Target, PRTRC system protein C from Chloroflexota: MTERTNDTQPRIFKTGSTTITEDESTSGLTAEQVRDVLKYQFPEVANATINTRTTHDGQEIIEFLPKPGRKG

Starting binder, an antibody Fv: VH: QVQLQESGPGLVKPSQTLSLTCSFSGFSINTPNYYYGWIRQPSGKGLEWLAYIDSDDDTDYNPSLKSRLTISKDTSKNQVSLKITSVTAADTAVYFCARVRLLIASYWGQGTLVTVSS VL: DIQMTQSTSSLSASVGDRVTITCRASQRIDNGVAWYQQKPGKAVKLLIYYDKYLYSGVPSRFSGSGSGTDYTLTISSLQQEDFATYFCQQLGSNPRTFGQGTKLEIK

Predicted starting complex, target first:
């Protein structure tokens, strides 16, 4: 008997005021690889600091935070 | 599940306007950070992108065809449309619509054949 | 415009073979390439994007590599279902052009 396993929740990516729910285009990528592909649509992400956190419900959130003193 | 379905006239006479519609199900075209595009393939030939439209109605057109193309969205019908004016036999192709994120077209329709013939 | 050239239009191979399909850009590409699989009457499928990232659900026998102007798609052990036409697409600048395609035929 094959038990159906739950899919993992899609990760949430945050950059500035933008929040993106992951789809298949980022599934399986590390946070650094996600930064690498997101920069083509969100250039501010290219040099961002990565912060990863998990909510109580197990939702993974990846934040791309601008580095201090270089935005201008 | 996300599905895209092209609809077109099948046969169009030279000099007329070709109108194509892409209907989305399982996904709202009002979702931010996606683009919607049209790509065509003449028989036995390669793929040629035609136009893209994003969630903010910003458009981008293949420069060689720009004067003849109009892309638009109807969010109430969940549809993306393309018009090509002044068609000739060179416009005979299978026409695909696609959903794009991060510059990559991960969802395509099955295509609709349009033949331009007298 | 950046032209993408797939120098081989048709390629024959047997199940189990390692197959490499190449794509050359007319100038350097900053954002790399995507690779697509097309079968008659079917929606086109994305396989590889930004040179080397495997799209979700694509078998691991597919891989991509390259830089600058030269890019490859590799199938490490060809399967019967891999009979198809393969296209590259440059992602660097508009218009984001496609290669002409390489038809892979299974003996």

The target site spans a strand (Thr18 to Thr21), a loop with an acidic stretch (Glu22 to Thr26, plus Leu29) and a helical surface (Gln33, Asp36, Val37, Leu38, Tyr40 and Gln41).

Binder residues are marked VH or VL and numbered sequentially along each chain. Each candidate is built on the running best and compared with it. All structures and binding effects here come from computation, not experiment.

## Candidate 1

Q: What does VH p.Tyr35Gly, in CDR-H1, do?

A: It ranks higher and becomes the running best. The tyrosine only grazes target Gln41, and glycine makes no lasting contact. VH Leu102 also loses its packing on target Leu38, so the contacts do not explain the gain. Removing a bulky ring may let neighboring loops settle differently.

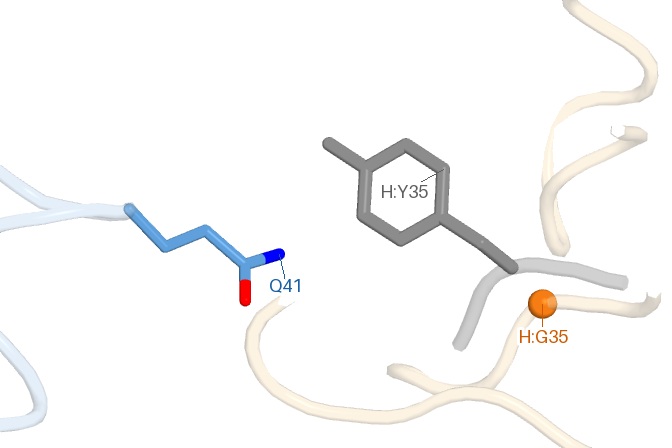
VH p.Tyr35Gly near target Gln41, with the old side chain in gray, the new in orange and the target in blue. Dashes in these pictures mark polar contacts in a single prediction; some don't hold up in repeat predictions, and the text doesn't count them.

## Candidate 2

Q: How does VL p.Tyr50Pro, in CDR-L2, fare?

A: Predicted affinity falls, and the tyrosine stays. Its ring covers target Val37 and Tyr40, whereas proline reaches only Tyr40. VL Ser56 also leaves target Glu24. New contacts from CDR-H3, including a salt bridge from VH Arg99 to target Glu24, apparently cannot make up for a broad aromatic face against the helix.

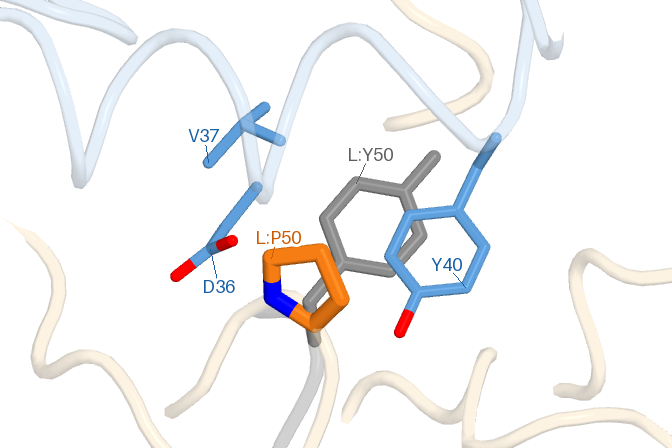
VL p.Tyr50Pro beside target Asp36, Val37 and Tyr40.

## Candidate 3

Q: What follows from VH p.Asp60Glu in CDR-H2 together with VL p.Tyr55Phe in CDR-L2?

A: The pair is computed to be favorable, and both changes are kept. Neither acid at VH 60 has a stable target contact. VL Phe55 lies against target Glu24 and Ser25 just as tyrosine does, so this packing needs no hydroxyl. The contacts reveal no reason for the gain, and neither change can take the credit alone.

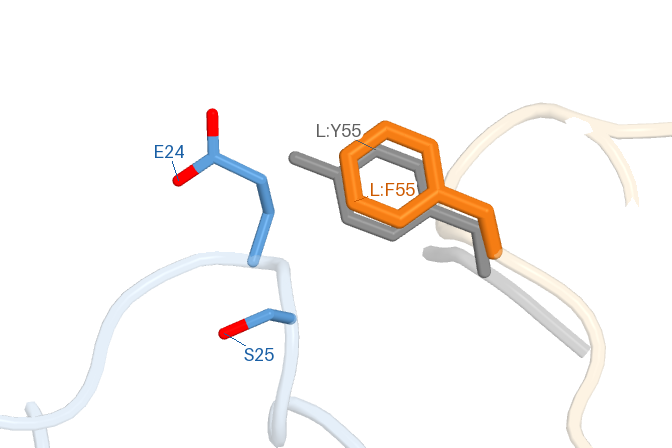
VL p.Tyr55Phe beside target Glu24 and Ser25.

## Candidate 4

Q: What happens with VL p.Phe55Asn at the same CDR-L2 position?

A: It ranks far lower and is dropped. Phenylalanine rests on target Glu24 and Ser25, but with asparagine the binder cannot be placed reliably. A small polar amide probably cannot supply the flat surface that a ring offers this loop.

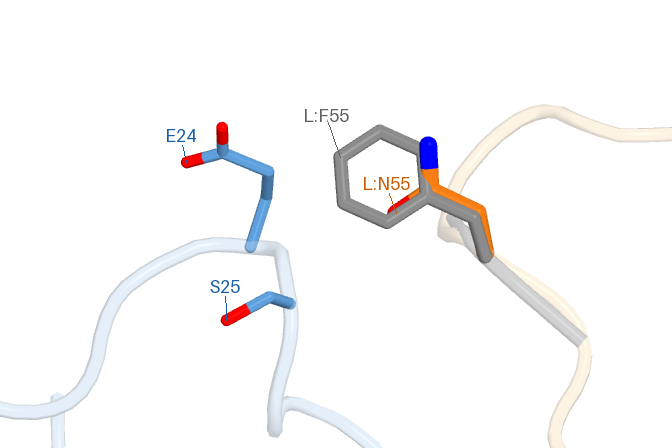
VL p.Phe55Asn with target Glu24 and Ser25.

## Candidate 5

Q: What is the effect of VL p.Tyr53Ser, also in CDR-L2?

A: It is predicted to weaken binding greatly, so the running best stands. The tyrosine spreads over target Leu29, Gln33, Asp36 and Val37 and hydrogen-bonds to Asp36. The serine design yields no trustworthy complex. Serine retains a hydroxyl, but likely lacks both the reach for that bond and the area to cover the helix.

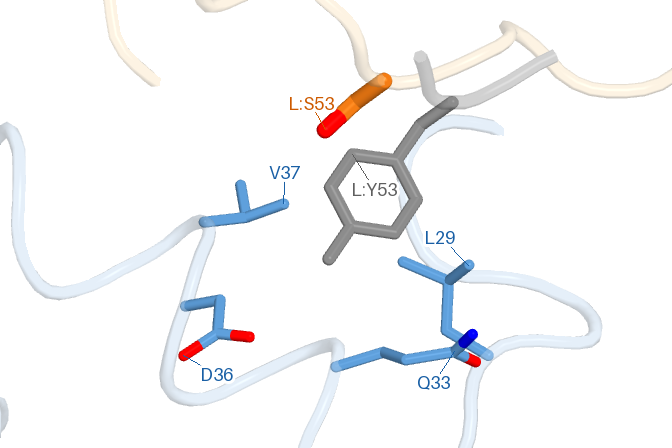
VL p.Tyr53Ser with target Leu29, Gln33, Asp36 and Val37.

## Candidate 6

Q: How do VH p.Arg101Leu in CDR-H3 and VL p.Tyr49Trp in the framework perform together?

A: They are far inferior by the score, and neither is kept. VH Arg101 packs against target Asp23, forms a salt bridge with it and hydrogen-bonds to the target Thr21 backbone. VL Tyr49 bonds to the target Ser25 backbone. After the changes, the binding geometry is uncertain. Leucine removes a charge and tryptophan trades a hydroxyl for bulk, so either or both could be responsible.

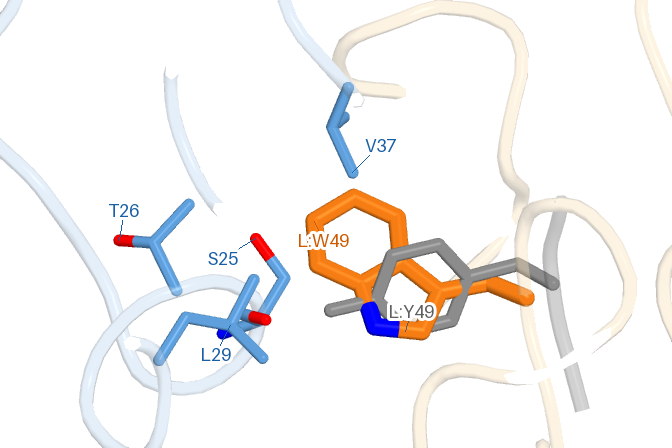
VL p.Tyr49Trp with target Ser25, Thr26, Leu29 and Val37.

## Candidate 7

Q: What about VH p.Arg101Asn combined with VL p.Phe55Tyr?

A: Predicted affinity falls sharply, and both are discarded. No dependable complex emerges from which to read new contacts. Tyrosine at VL 55 packs against target Glu24 and Ser25 in the starting design, so suspicion falls on VH Asn101, which is neutral and probably too short to span target Thr21 and Asp23.

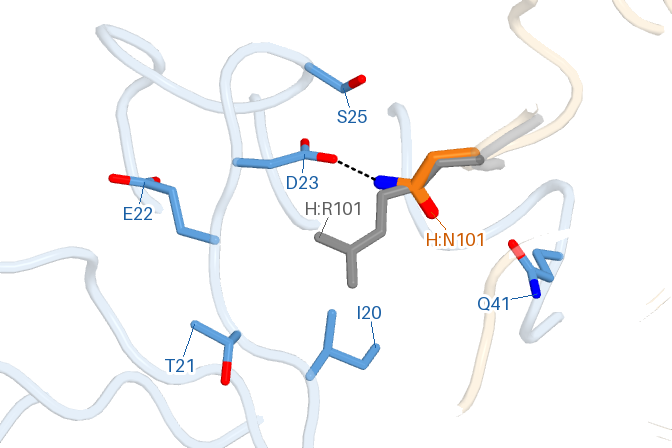
VH p.Arg101Asn near target Thr21, Glu22 and Asp23.

## Candidate 8

Q: What does VL p.Gly32Ala, in CDR-L1, do?

A: It is predicted to strengthen binding and joins the running best. Glycine has no steady contact, while alanine rests against target Tyr40. The VL Asp30 backbone gains a hydrogen bond to that same tyrosine, and VL Asn31 stops packing on it. The added methyl group plausibly fills a small gap beside the ring.

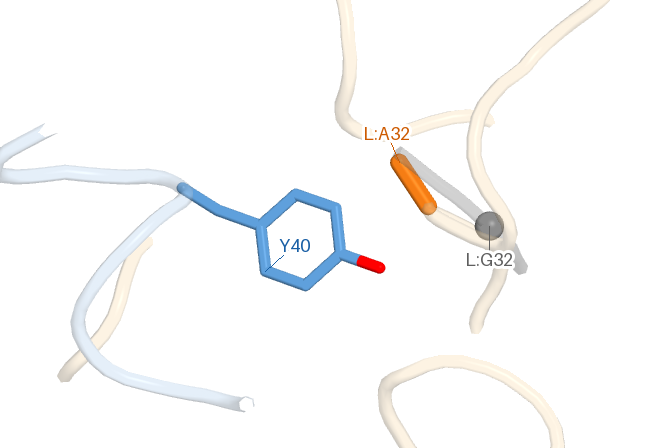
VL p.Gly32Ala beside target Tyr40.

## Candidate 9

Q: How does CDR-H3 respond to VH p.Arg99Tyr plus VH p.Arg101Ser?

A: The pair is computed to be strongly unfavorable, and the arginines remain. Both form salt bridges to target Asp23, and VH Arg99 also pairs with target Glu24. Their replacements offer only hydrogen bonds to Asp23. VH Tyr34 shifts its bond from target Asp23 to the Thr21 backbone, and CDR-H3 gains contacts with target Ser25. Neutral bonds seem a poor substitute for positive charge at this acidic loop.

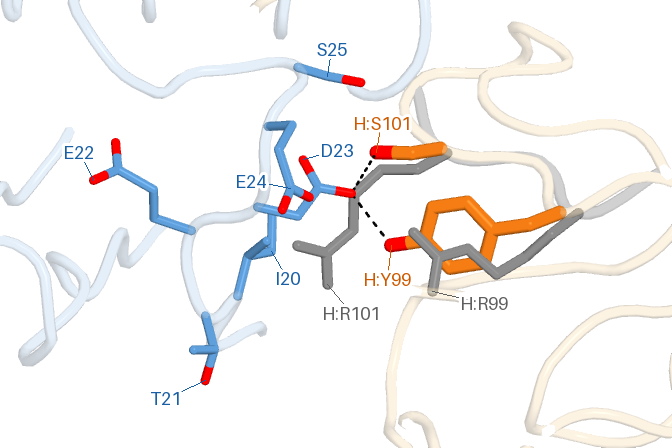
VH p.Arg99Tyr and p.Arg101Ser with target Ile20 through Ser25.

## Candidate 10

Q: What comes of VH p.Val100Ile, in CDR-H3?

A: The ranking is essentially unchanged, and valine stays. Although this position lies between the arginines that engage the acidic loop, neither side chain holds a target contact, which may be why the extra carbon matters little.

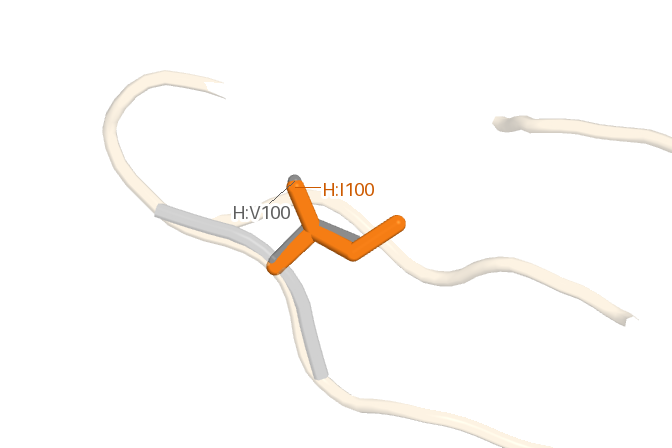
VH p.Val100Ile, with no target residue close enough to draw.

## Candidate 11

Q: How does VH p.Asn30Ser, in CDR-H1, compare?

A: Predicted affinity stays about level, and the change is not adopted. Neither polar side chain engages the target steadily. Packing between VH Leu102 and target Leu38, which comes and goes among these models, disappears without evident cost.

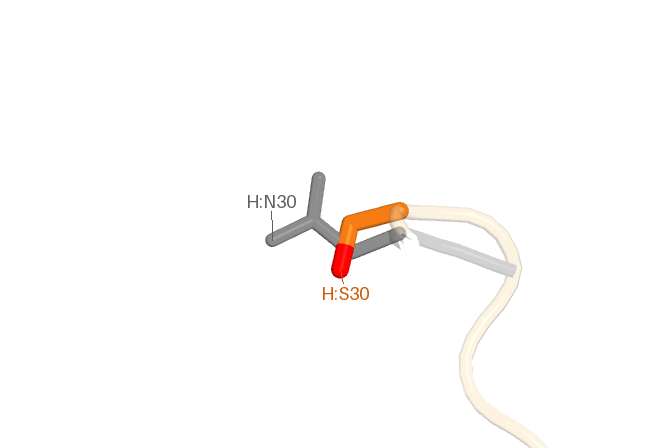
VH p.Asn30Ser, with no target residue in drawing range.

## Candidate 12

Q: What results from VH p.Ser106Thr in CDR-H3 with VL p.Leu54Val in CDR-L2?

A: This candidate is superior by the score, and both changes carry forward. VH Ser106 brushes target Ser25, whereas threonine has no persistent contact, nor does either residue at VL 54. VH Leu102 loses its packing on target Leu38. The contacts leave the gain unexplained. The new beta-branched side chains might steady their loops, but their effects cannot be separated.

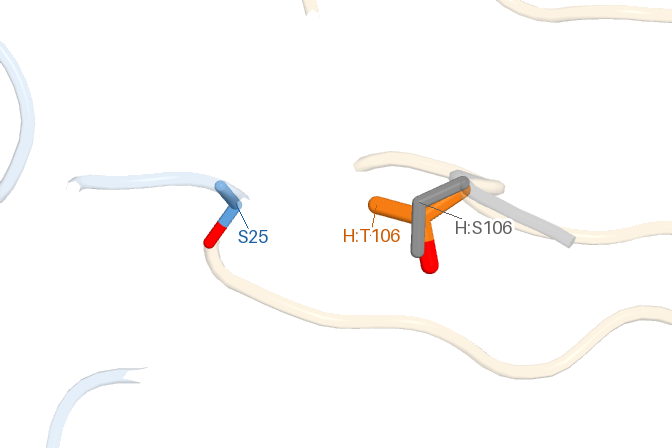
VH p.Ser106Thr near target Ser25.

## Candidate 13

Q: What happens when VH p.Leu102Arg in CDR-H3 accompanies VL p.Phe55Arg?

A: The design ranks much lower and is set aside. VH Leu102 sits loosely among target Ser25, Thr26, Val37, Leu38 and Gln41, while VL Phe55 lies on target Glu24 and Ser25. With the arginines, no convincing placement is found. Putting charge in a partly hydrophobic space may be costly, as may losing the ring, despite the acidic loop nearby.

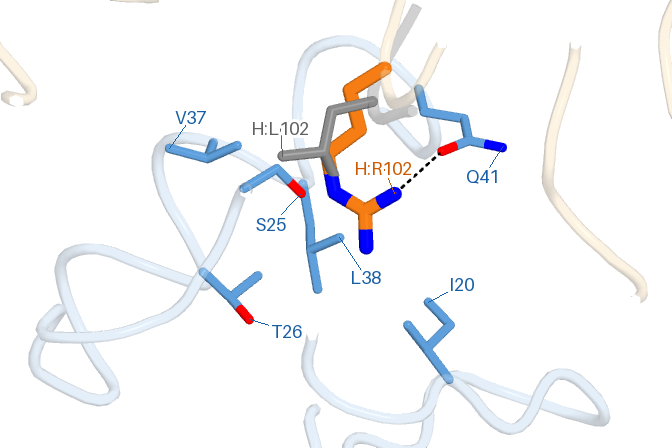
VH p.Leu102Arg among target Ile20, Ser25, Thr26, Val37, Leu38 and Gln41.

## Candidate 14

Q: How do VH p.Tyr34Leu in CDR-H1 and VL p.Ser56Arg in CDR-L2 fare?

A: Together they are predicted to weaken binding, and neither is retained. Leucine gives up the tyrosine's hydrogen bond and packing with target Asp23, and VH Arg99 loses its salt bridge there too. VL Arg56 preserves serine's contact with target Glu24 and adds a hydrogen bond to target Ser27. The losses around the aspartate probably outweigh that addition, though neither change is tested alone.

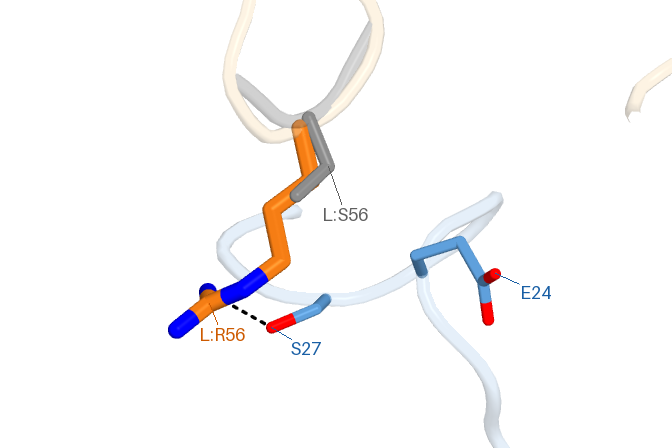
VL p.Ser56Arg with target Glu24 and Ser27.

## Candidate 15

Q: What is the effect of VH p.Asn33Gly, in CDR-H1?

A: It is computed to be unfavorable, so asparagine stays. That residue hydrogen-bonds to the target Thr19 backbone and leans on target Ile20. Glycine does neither. VH Leu102 regains target Leu38, but this seems not to offset losing an amide suited to the strand's exposed backbone.

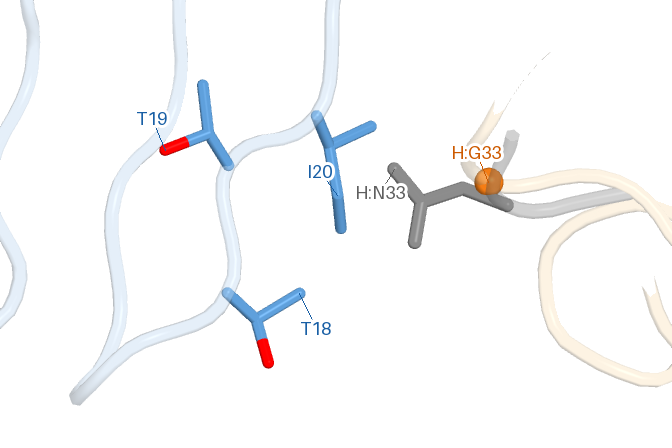
VH p.Asn33Gly beside target Thr18, Thr19 and Ile20.

## Candidate 16

Q: What does VH p.Leu102Thr do on its own?

A: Predicted affinity falls, and leucine is retained. Threonine packs against target Val37, whereas leucine only skims that residue and its neighbors, so the contacts alone do not explain the result. A larger nonpolar side chain may fill the space between target loop and helix better, even with a loose fit.

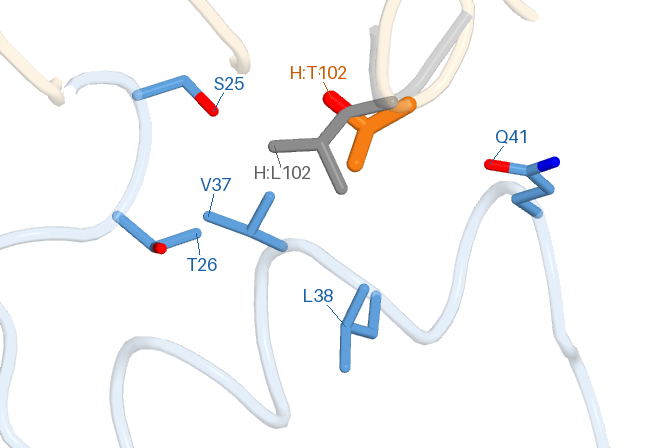
VH p.Leu102Thr among target Ser25, Thr26, Val37, Leu38 and Gln41.

## Candidate 17

Q: What follows from VH p.Arg101Lys with VL p.Phe55Tyr?

A: The pair is inferior by the score and is not kept. Lysine preserves the salt bridge to target Asp23 but loses arginine's packing there and its bond to the target Thr21 backbone. VL Tyr55 still covers target Glu24 and Ser25. The setback is milder than with asparagine in candidate 7, suggesting that charge helps and that arginine's branched head adds more, although the tyrosine may share the cost.

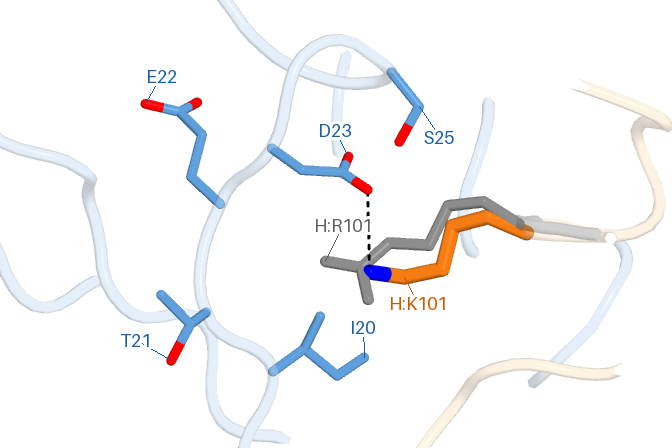
VH p.Arg101Lys near target Thr21, Glu22 and Asp23.

## Candidate 18

Q: How do VH p.Leu102His and VH p.Tyr107Asn, both in CDR-H3, compare?

A: They rank lower, leaving the running best intact. Histidine packs against target Val37 and Leu38, which leucine only brushes. Asparagine, however, scarcely reaches target Glu24, where tyrosine both packs and hydrogen-bonds. The salt bridge from VH Arg99 to target Asp23 also goes. A looser hold on the acidic loop is a plausible cause, but histidine's polarity may contribute.

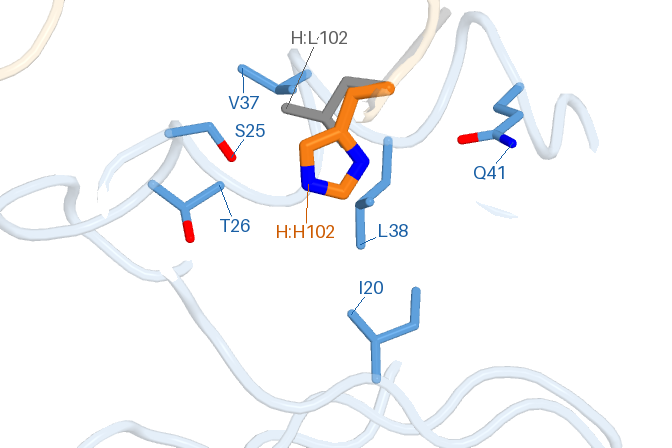
VH p.Leu102His near target Val37, Leu38 and Gln41.

## The final design

Candidate 12 is the overall best: VH: QVQLQESGPGLVKPSQTLSLTCSFSGFSINTPNYGYGWIRQPSGKGLEWLAYIDSDDDTEYNPSLKSRLTISKDTSKNQVSLKITSVTAADTAVYFCARVRLLIATYWGQGTLVTVSS VL: DIQMTQSTSSLSASVGDRVTITCRASQRIDNAVAWYQQKPGKAVKLLIYYDKYVFSGVPSRFSGSGSGTDYTLTISSLQQEDFATYFCQQLGSNPRTFGQGTKLEIK

It carries VH p.Tyr35Gly, p.Asp60Glu and p.Ser106Thr, with VL p.Gly32Ala, p.Leu54Val and p.Tyr55Phe. It ranks far higher than the start, and its interface is predicted with confidence.

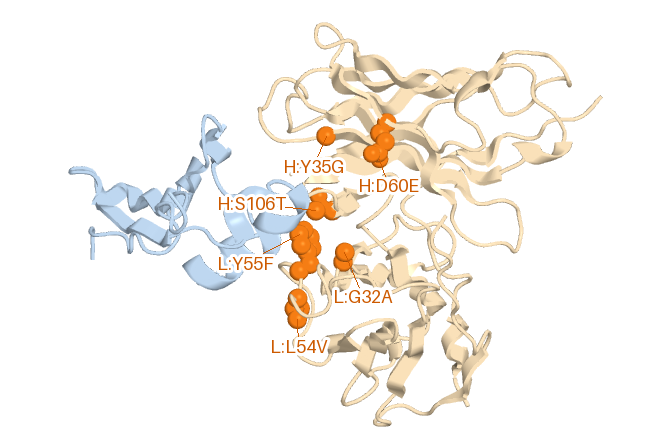
The final complex, with the target in pale blue, the binder in pale orange and side chains that differ from the start as orange spheres.

## What this target wants

At target Asp23 and Glu24, the predictions favor arginines at VH 99 and 101, supported by hydrogen-bonding tyrosines at VH 34 and 107. Along the target strand, they favor side chains that bond to backbone, as VH Asn33 and Arg101 do.

On the target helix, they favor broad rings at VL Tyr50 and Tyr53, with a small methyl group from VL Ala32 beside target Tyr40. An aromatic ring at VL 55, phenylalanine in the best design, suits target Glu24 and Ser25. Nonpolar leucine is preferred at VH 102.

The predictions argue against neutralizing the arginines, shrinking the well-packed aromatic residues or placing polar or charged groups at VH 102. The favorable candidates preserve the central contacts and adjust the residues around them.